# Swapping side chains on a minibinder for a head fiber protein

The surface this binder covers is a largely hydrophobic helical face of its target, a head fiber protein from the Terrabacteria group, together with the loops beside it. The binder, a 66-residue miniprotein, lays two helices across it. All structures and outcomes here come from a predictive model, and none is measured.

Target sequence: MTRNTHNYFAHGGSELVIGGKLTFLPGATIEGGDDLFGQSEPVAQIAYIADSEATTIAALKDDFNGLLAAIRNAGLTASGQ

Starting binder: SMSAKEKKAAILNILKDMMREINEVDAVEKAAKKGGKKAQRRAKRATKAAVKNYNRNMRKIMAILQ

The predicted pose of the binder on its target:
């Protein structure tokens, strides 16, 4: 008897091994999978940000707004935070 | 060792604190325009402290991202 299985349960069912294809049809949802698909995308790199040299609060506000823009562009708050 | 979710929450909280301090100091500076020398010195000290705190918090954010 020949067994050729790319997708199988291991360790008494506590592990699912995907050695082949896993397909999600339209409308499928994944609960508890936040880490599964985030790991394949590298964390966006944020550009180097130097210390503020502001001497007024208005200049500091400008520097802070620049920091916010850099964080948004890096995708760190893409969920609308 | 922080998860990605925990890192985002920590950065958001730091940003919120930074924004709150900047808004407070902005209000102090505006009020100082109507005050005397004592109010103006307080506003200058508050601005200097806010810049120092901004740089410290920005470095914290950068450390979390590394």

At the start, the binder's first helix covers target Ile57, Phe64, Leu68 and Ile71, while the second follows the target's loop from Ile46 to Ala54. Each candidate makes swaps in the running best and is compared with it.

## p.Lys8Phe/p.Asn55Asp

With p.Lys8Phe/p.Asn55Asp, the binder's predicted hold on the target loosens sharply. In the starting design, first-helix Lys8 only grazes target Leu76, while second-helix Asn55 rests against target Asp51 and hydrogen-bonds to the Ser52 backbone. An aspartate there might repel Asp51, but the model cannot place this candidate reliably, and either swap could be responsible.

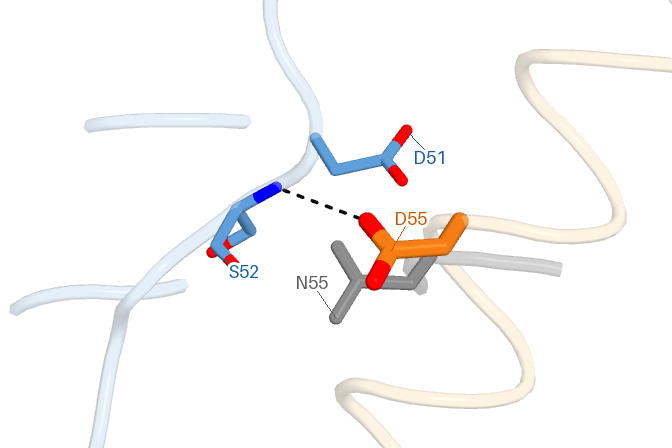
Binder p.Asn55Asp beside target Asp51 and Ser52, with the old side chain gray, the new one orange and target residues blue. These views use one predicted model apiece and draw its polar contacts as dashes; the discussion ignores those that don't recur across predictions.

## p.Ile11Val/p.Leu15Lys

Carrying p.Ile11Val/p.Leu15Lys, the modelled complex appears more stable than the running best. In the first helix, Ile11 has no consistent partner, whereas the smaller valine meets target Ile71 and Leu76. Lys15 keeps the leucine's contacts with target Phe64 and Leu68, plausibly through its hydrocarbon stem, but gives up Ile71. Binder Met62 also gains target Tyr48. Both swaps are carried forward and share the credit.

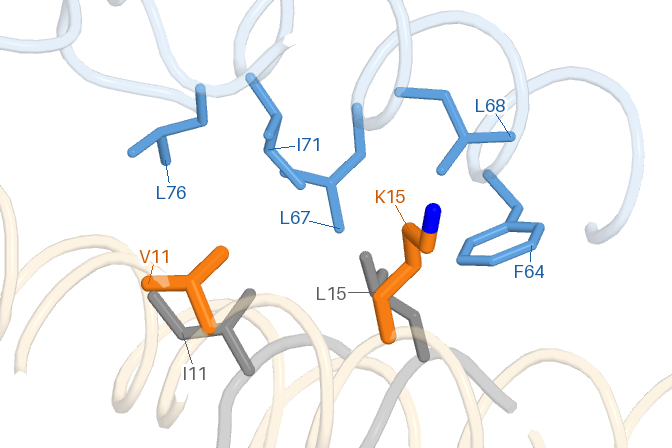
Binder p.Ile11Val/p.Leu15Lys with target Phe64, Leu68, Ile71 and Leu76.

## p.Val11Pro/p.Asn55Thr

Per the model, p.Val11Pro/p.Asn55Thr probably lowers affinity. Pro11 keeps target Leu76 but loses Ile71, and proline tends to disrupt helices. Thr55 stays against target Asp51 without the hydrogen bond to Ser52. Binder Tyr54 also leaves target Leu67, so there are several possible causes.

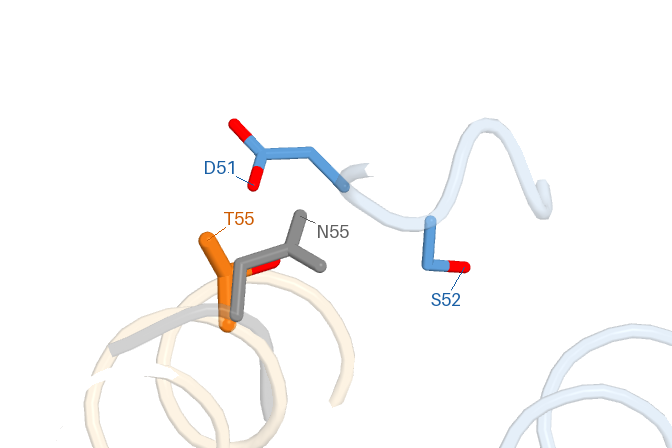
Binder p.Asn55Thr near target Asp51 and Ser52.

## p.Ile61Tyr

Consider p.Ile61Tyr. Relative to the running best, predicted affinity is greatly lowered. Both side chains reach target Ile71 from the second helix, but with tyrosine, binder Lys8 and Val11 lose target Leu76, and binder Met62 loses target Tyr48. The ring may be too bulky, pushing its neighbors off the surface.

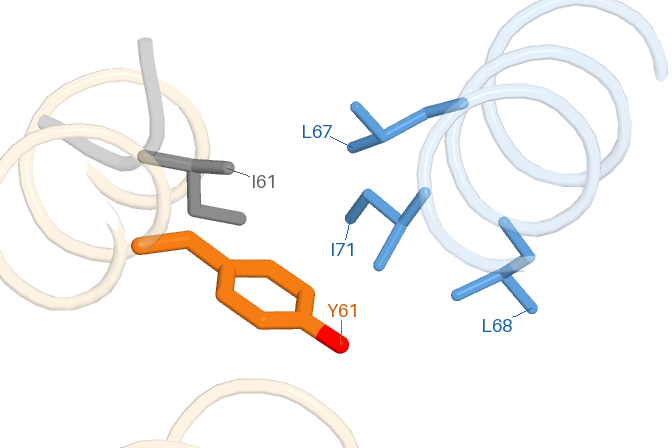
Binder p.Ile61Tyr with target Leu67, Leu68 and Ile71.

## p.Lys8Asn/p.Leu65Met

With p.Lys8Asn/p.Leu65Met, predicted binding stays put. Asn8 touches target Leu76 as the lysine does. At the end of the second helix, flexible Met65 preserves the leucine's contacts with target Ile46 and Leu76 and adds Ile71, while binder Val11 loses Leu76. Neither swap is kept.

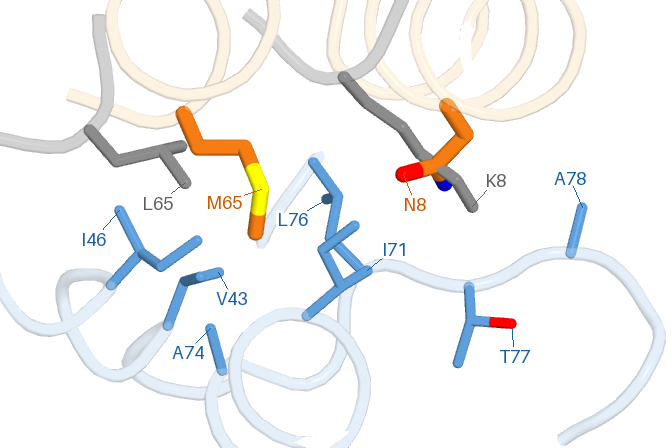
Binder p.Lys8Asn/p.Leu65Met around target Ile46, Ile71 and Leu76.

## p.Val25Glu/p.Asn55Arg

With p.Val25Glu/p.Asn55Arg, the computed hold on the target loosens. First-helix Glu25 still meets target Ile57, putting a charge beside a hydrophobic side chain. Arg55 retains target Asp51 and the Ser52 backbone bond, so that bond alone does not secure the result. Among other shifts, binder Met62 loses target Tyr48 and Ile49.

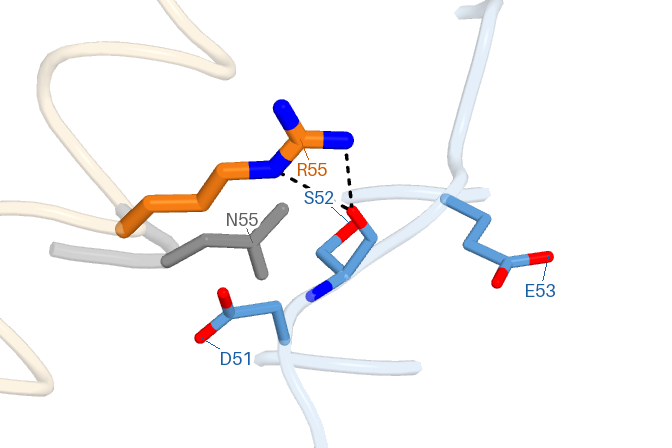
Binder p.Asn55Arg near target Asp51, Ser52 and Glu53.

## p.Val51Thr

Carrying p.Val51Thr, the modelled complex appears about as stable as the running best. Second-helix Val51 lies against target Ala54 and Leu60. The similarly shaped threonine keeps Leu60, touches Ser52 and hydrogen-bonds to the Ala54 backbone. That bond may merely repay the cost of taking a hydroxyl out of water. Valine stays.

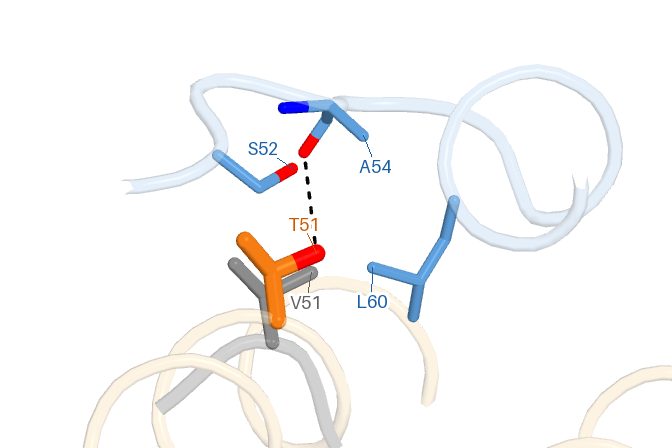
Binder p.Val51Thr with target Ser52, Ala54 and Leu60.

## p.Ala50Tyr/p.Gln66Leu

The model suggests that p.Ala50Tyr/p.Gln66Leu lowers affinity. Second-helix Ala50 hardly reaches target Leu60, whereas tyrosine rests on it. At the binder's tail, Leu66 meets target Ile46 and Tyr48, where glutamine only brushes Gln45 and Ile46. Target Ile57 trades binder Ile22 for Thr47. These contacts do not readily explain the decline.

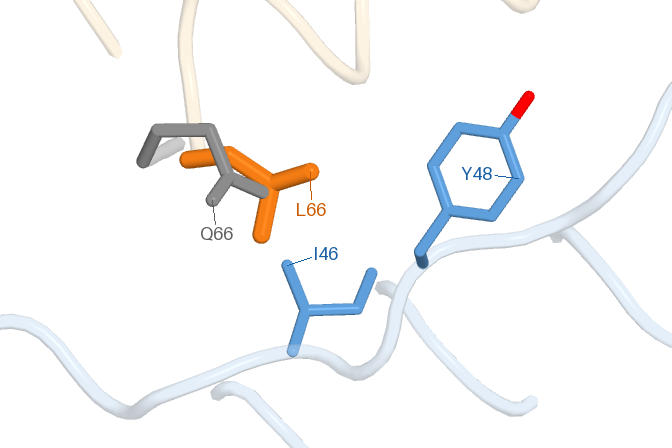
Binder p.Gln66Leu beside target Ile46 and Tyr48.

## p.Leu12Ala/p.Tyr54Leu

Consider p.Leu12Ala/p.Tyr54Leu. Predicted affinity falls far below that of the running best. First-helix Leu12 has only a faint contact with target Leu76 to lose. Second-helix Tyr54, however, spans target Ser52, Leu60, Asp63, Phe64 and Leu67 and hydrogen-bonds to the Asp63 backbone. Leucine, shorter and without a hydroxyl, keeps just Leu60 and Phe64. Losing the tyrosine is the likelier cause, though that swap is not tested alone.

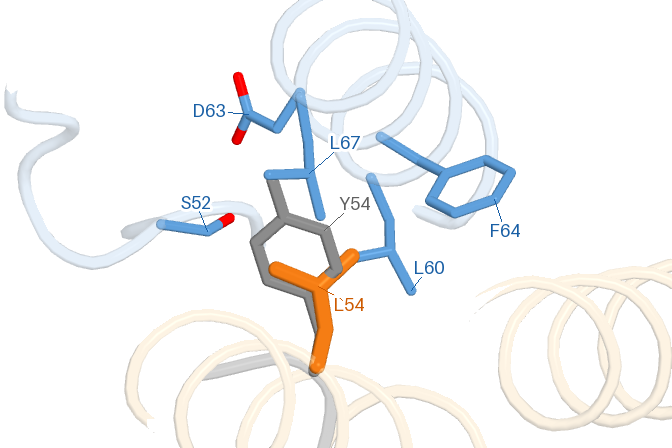
Binder p.Tyr54Leu with target Ser52, Leu60, Asp63, Phe64 and Leu67.

## p.Lys5Arg/p.Asn55Tyr

What happens to predicted binding with p.Lys5Arg/p.Asn55Tyr is that it drops steeply. Lys5, near the start of the first helix, forms a salt bridge with target Asp34, and arginine conserves its charge. Replacing Asn55 with a large ring is more drastic and could crowd target Asp51 and Ser52. With no dependable arrangement of the complex, this remains a guess.

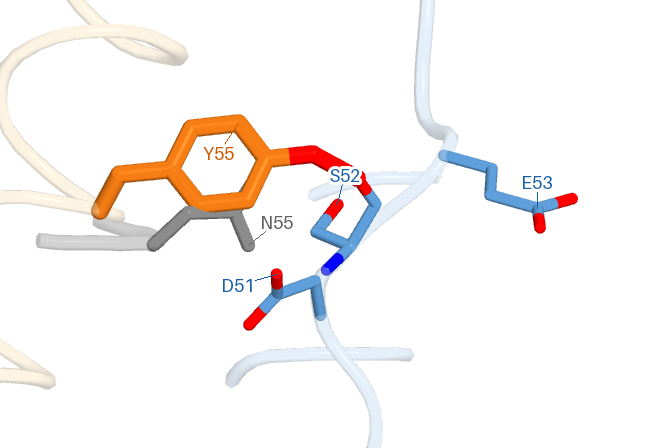
Binder p.Asn55Tyr near target Asp51, Ser52 and Glu53.

## p.Met19Phe/p.Glu29Gln

With p.Met19Phe/p.Glu29Gln, the predicted hold is essentially unchanged. In the first helix, Phe19 adds target Leu68 to the methionine's contact with Phe64, and uncharged Gln29 stays against target Ile57. However, binder Ile22 loses target Ile57 and Leu60, and binder Asp26 loses Ile57, so gains and losses may cancel. Neither swap is kept.

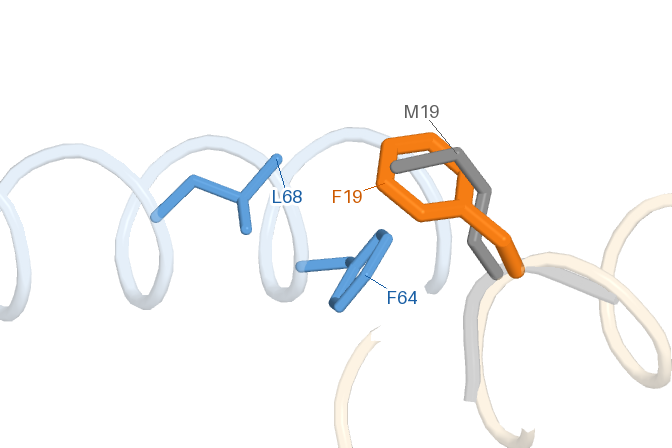
Binder p.Met19Phe with target Phe64 and Leu68.

## p.Glu29Asp/p.Met58Ser

Carrying p.Glu29Asp/p.Met58Ser, the computed complex appears more stable than the running best. The shorter Asp29 still touches target Ile57. Second-helix Met58 lies against target Ile49 and Leu67, whereas serine only skims Ile49. Binder Lys15 gains target Ile71 and binder Met19 gains target Leu68, while binder Ile22 and Asp26 shed contacts around target Ile57. Less bulk may let the helices settle differently, though neither swap is isolated. Both are carried forward.

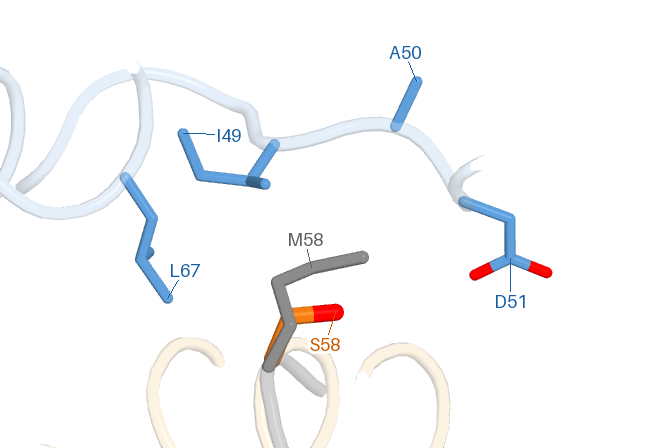
Binder p.Met58Ser with target Ile49, Asp51 and Leu67.

## p.Leu65Tyr

According to the model, p.Leu65Tyr probably weakens affinity. The tyrosine keeps target Leu76 but exchanges Ile46 for Ala44. Since leucine and methionine both reach Ile46, an aliphatic side chain seems to fit here better than a rigid ring.

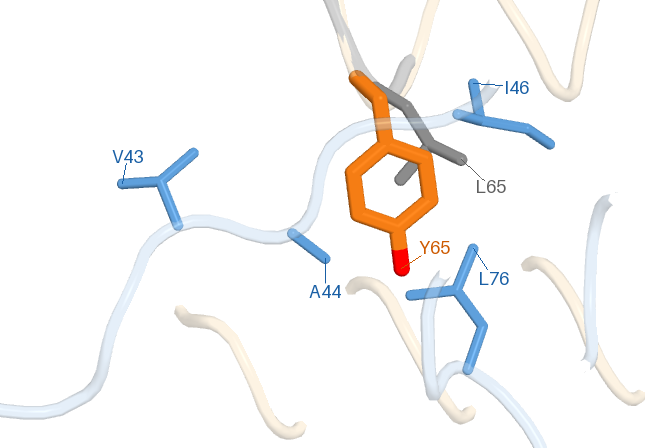
Binder p.Leu65Tyr among target Val43, Ala44, Ile46 and Leu76.

## p.Arg59Tyr

Consider p.Arg59Tyr. Predicted affinity is neither raised nor lowered appreciably. Second-helix Arg59 forms a salt bridge with target Asp51, and tyrosine finds no lasting partner. The bridge apparently adds little, perhaps because water competes for both charges. Arginine stays.

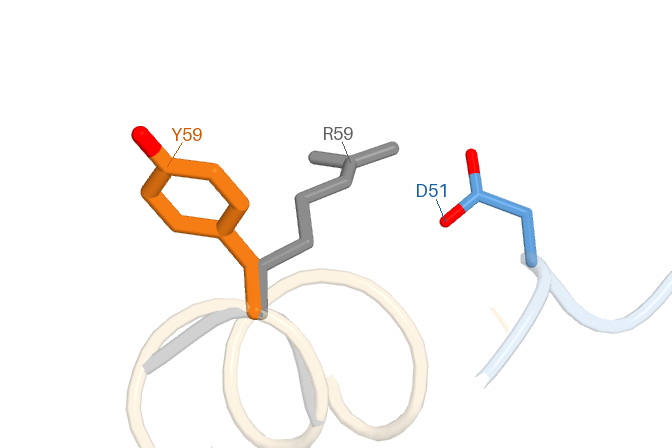
Binder p.Arg59Tyr near target Asp51.

## p.Val25Ile/p.Leu65Met

With p.Val25Ile/p.Leu65Met, computed binding stays about level. Both swaps preserve hydrophobic character and partners: target Ile57 for binder position 25, and target Ile46 and Leu76 for position 65. Binder Ile61 gains target Leu67 without evident benefit, and the running best stands.

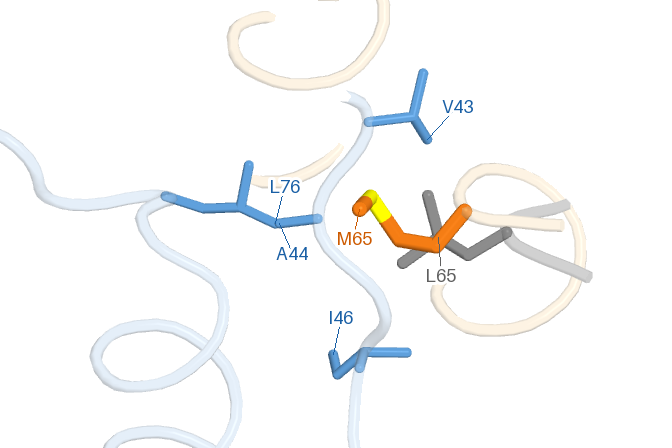
Binder p.Leu65Met among target Val43, Ala44, Ile46 and Leu76.

## p.Gln66Asn

With p.Gln66Asn, the predicted hold on the target tightens. In the running best, the terminal glutamine has no stable contact. Asparagine, one methylene shorter, settles against target Gln45 and hydrogen-bonds to the Ile46 backbone, and binder Met62 gains Ile46 too. This lone swap plausibly fastens the tail to the target's loop, and it is kept.

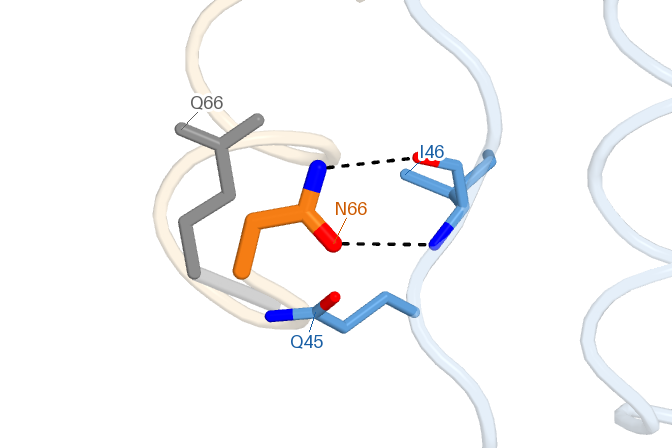
Binder p.Gln66Asn with target Gln45 and Ile46.

## The resulting design

The best design overall carries p.Ile11Val/p.Leu15Lys/p.Glu29Asp/p.Met58Ser/p.Gln66Asn. It is predicted to bind far better than the start, with a confidently modelled interface.

Final binder: SMSAKEKKAAVLNIKKDMMREINEVDAVDKAAKKGGKKAQRRAKRATKAAVKNYNRNSRKIMAILN

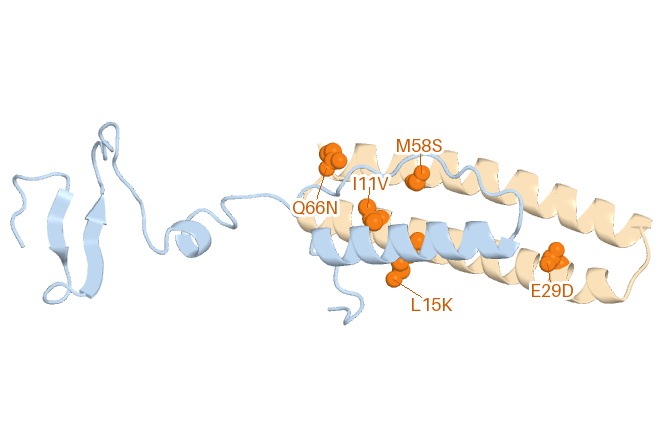
The final complex, with the target pale blue, the binder pale orange and side chains that differ from the start as orange spheres.

## What this target wants from a binder

The predictions favor hydrophobic cover of target Leu60, Phe64, Leu67, Leu68, Ile71 and Leu76, supplied by binder Val11, Met18, Met19, Ile22 and the stem of Lys15. Binder Tyr54 appears central, combining a broad ring with a backbone hydrogen bond. Near target Ile57, they favor valine or isoleucine at binder position 25, with Asp26 bridging to target Lys61.

Along the target's loop, they favor compact amides that bond to the backbone, at binder positions 55 and 66, with Met62 and leucine or methionine at 65 covering target Ile46. Every candidate replacing Asn55 fares worse, although each carries a second swap. Small Ser58 is favored in company with Asp29, while threonine at 51 and the Arg59 salt bridge make little difference.

The predictions argue against tyrosine at binder positions 61 and 65 and, less certainly, against proline at 11, glutamate at 25 and the pairing of Tyr50 with Leu66. Every retained swap except p.Leu15Lys makes a side chain smaller, which suggests that fit matters more here than added bulk.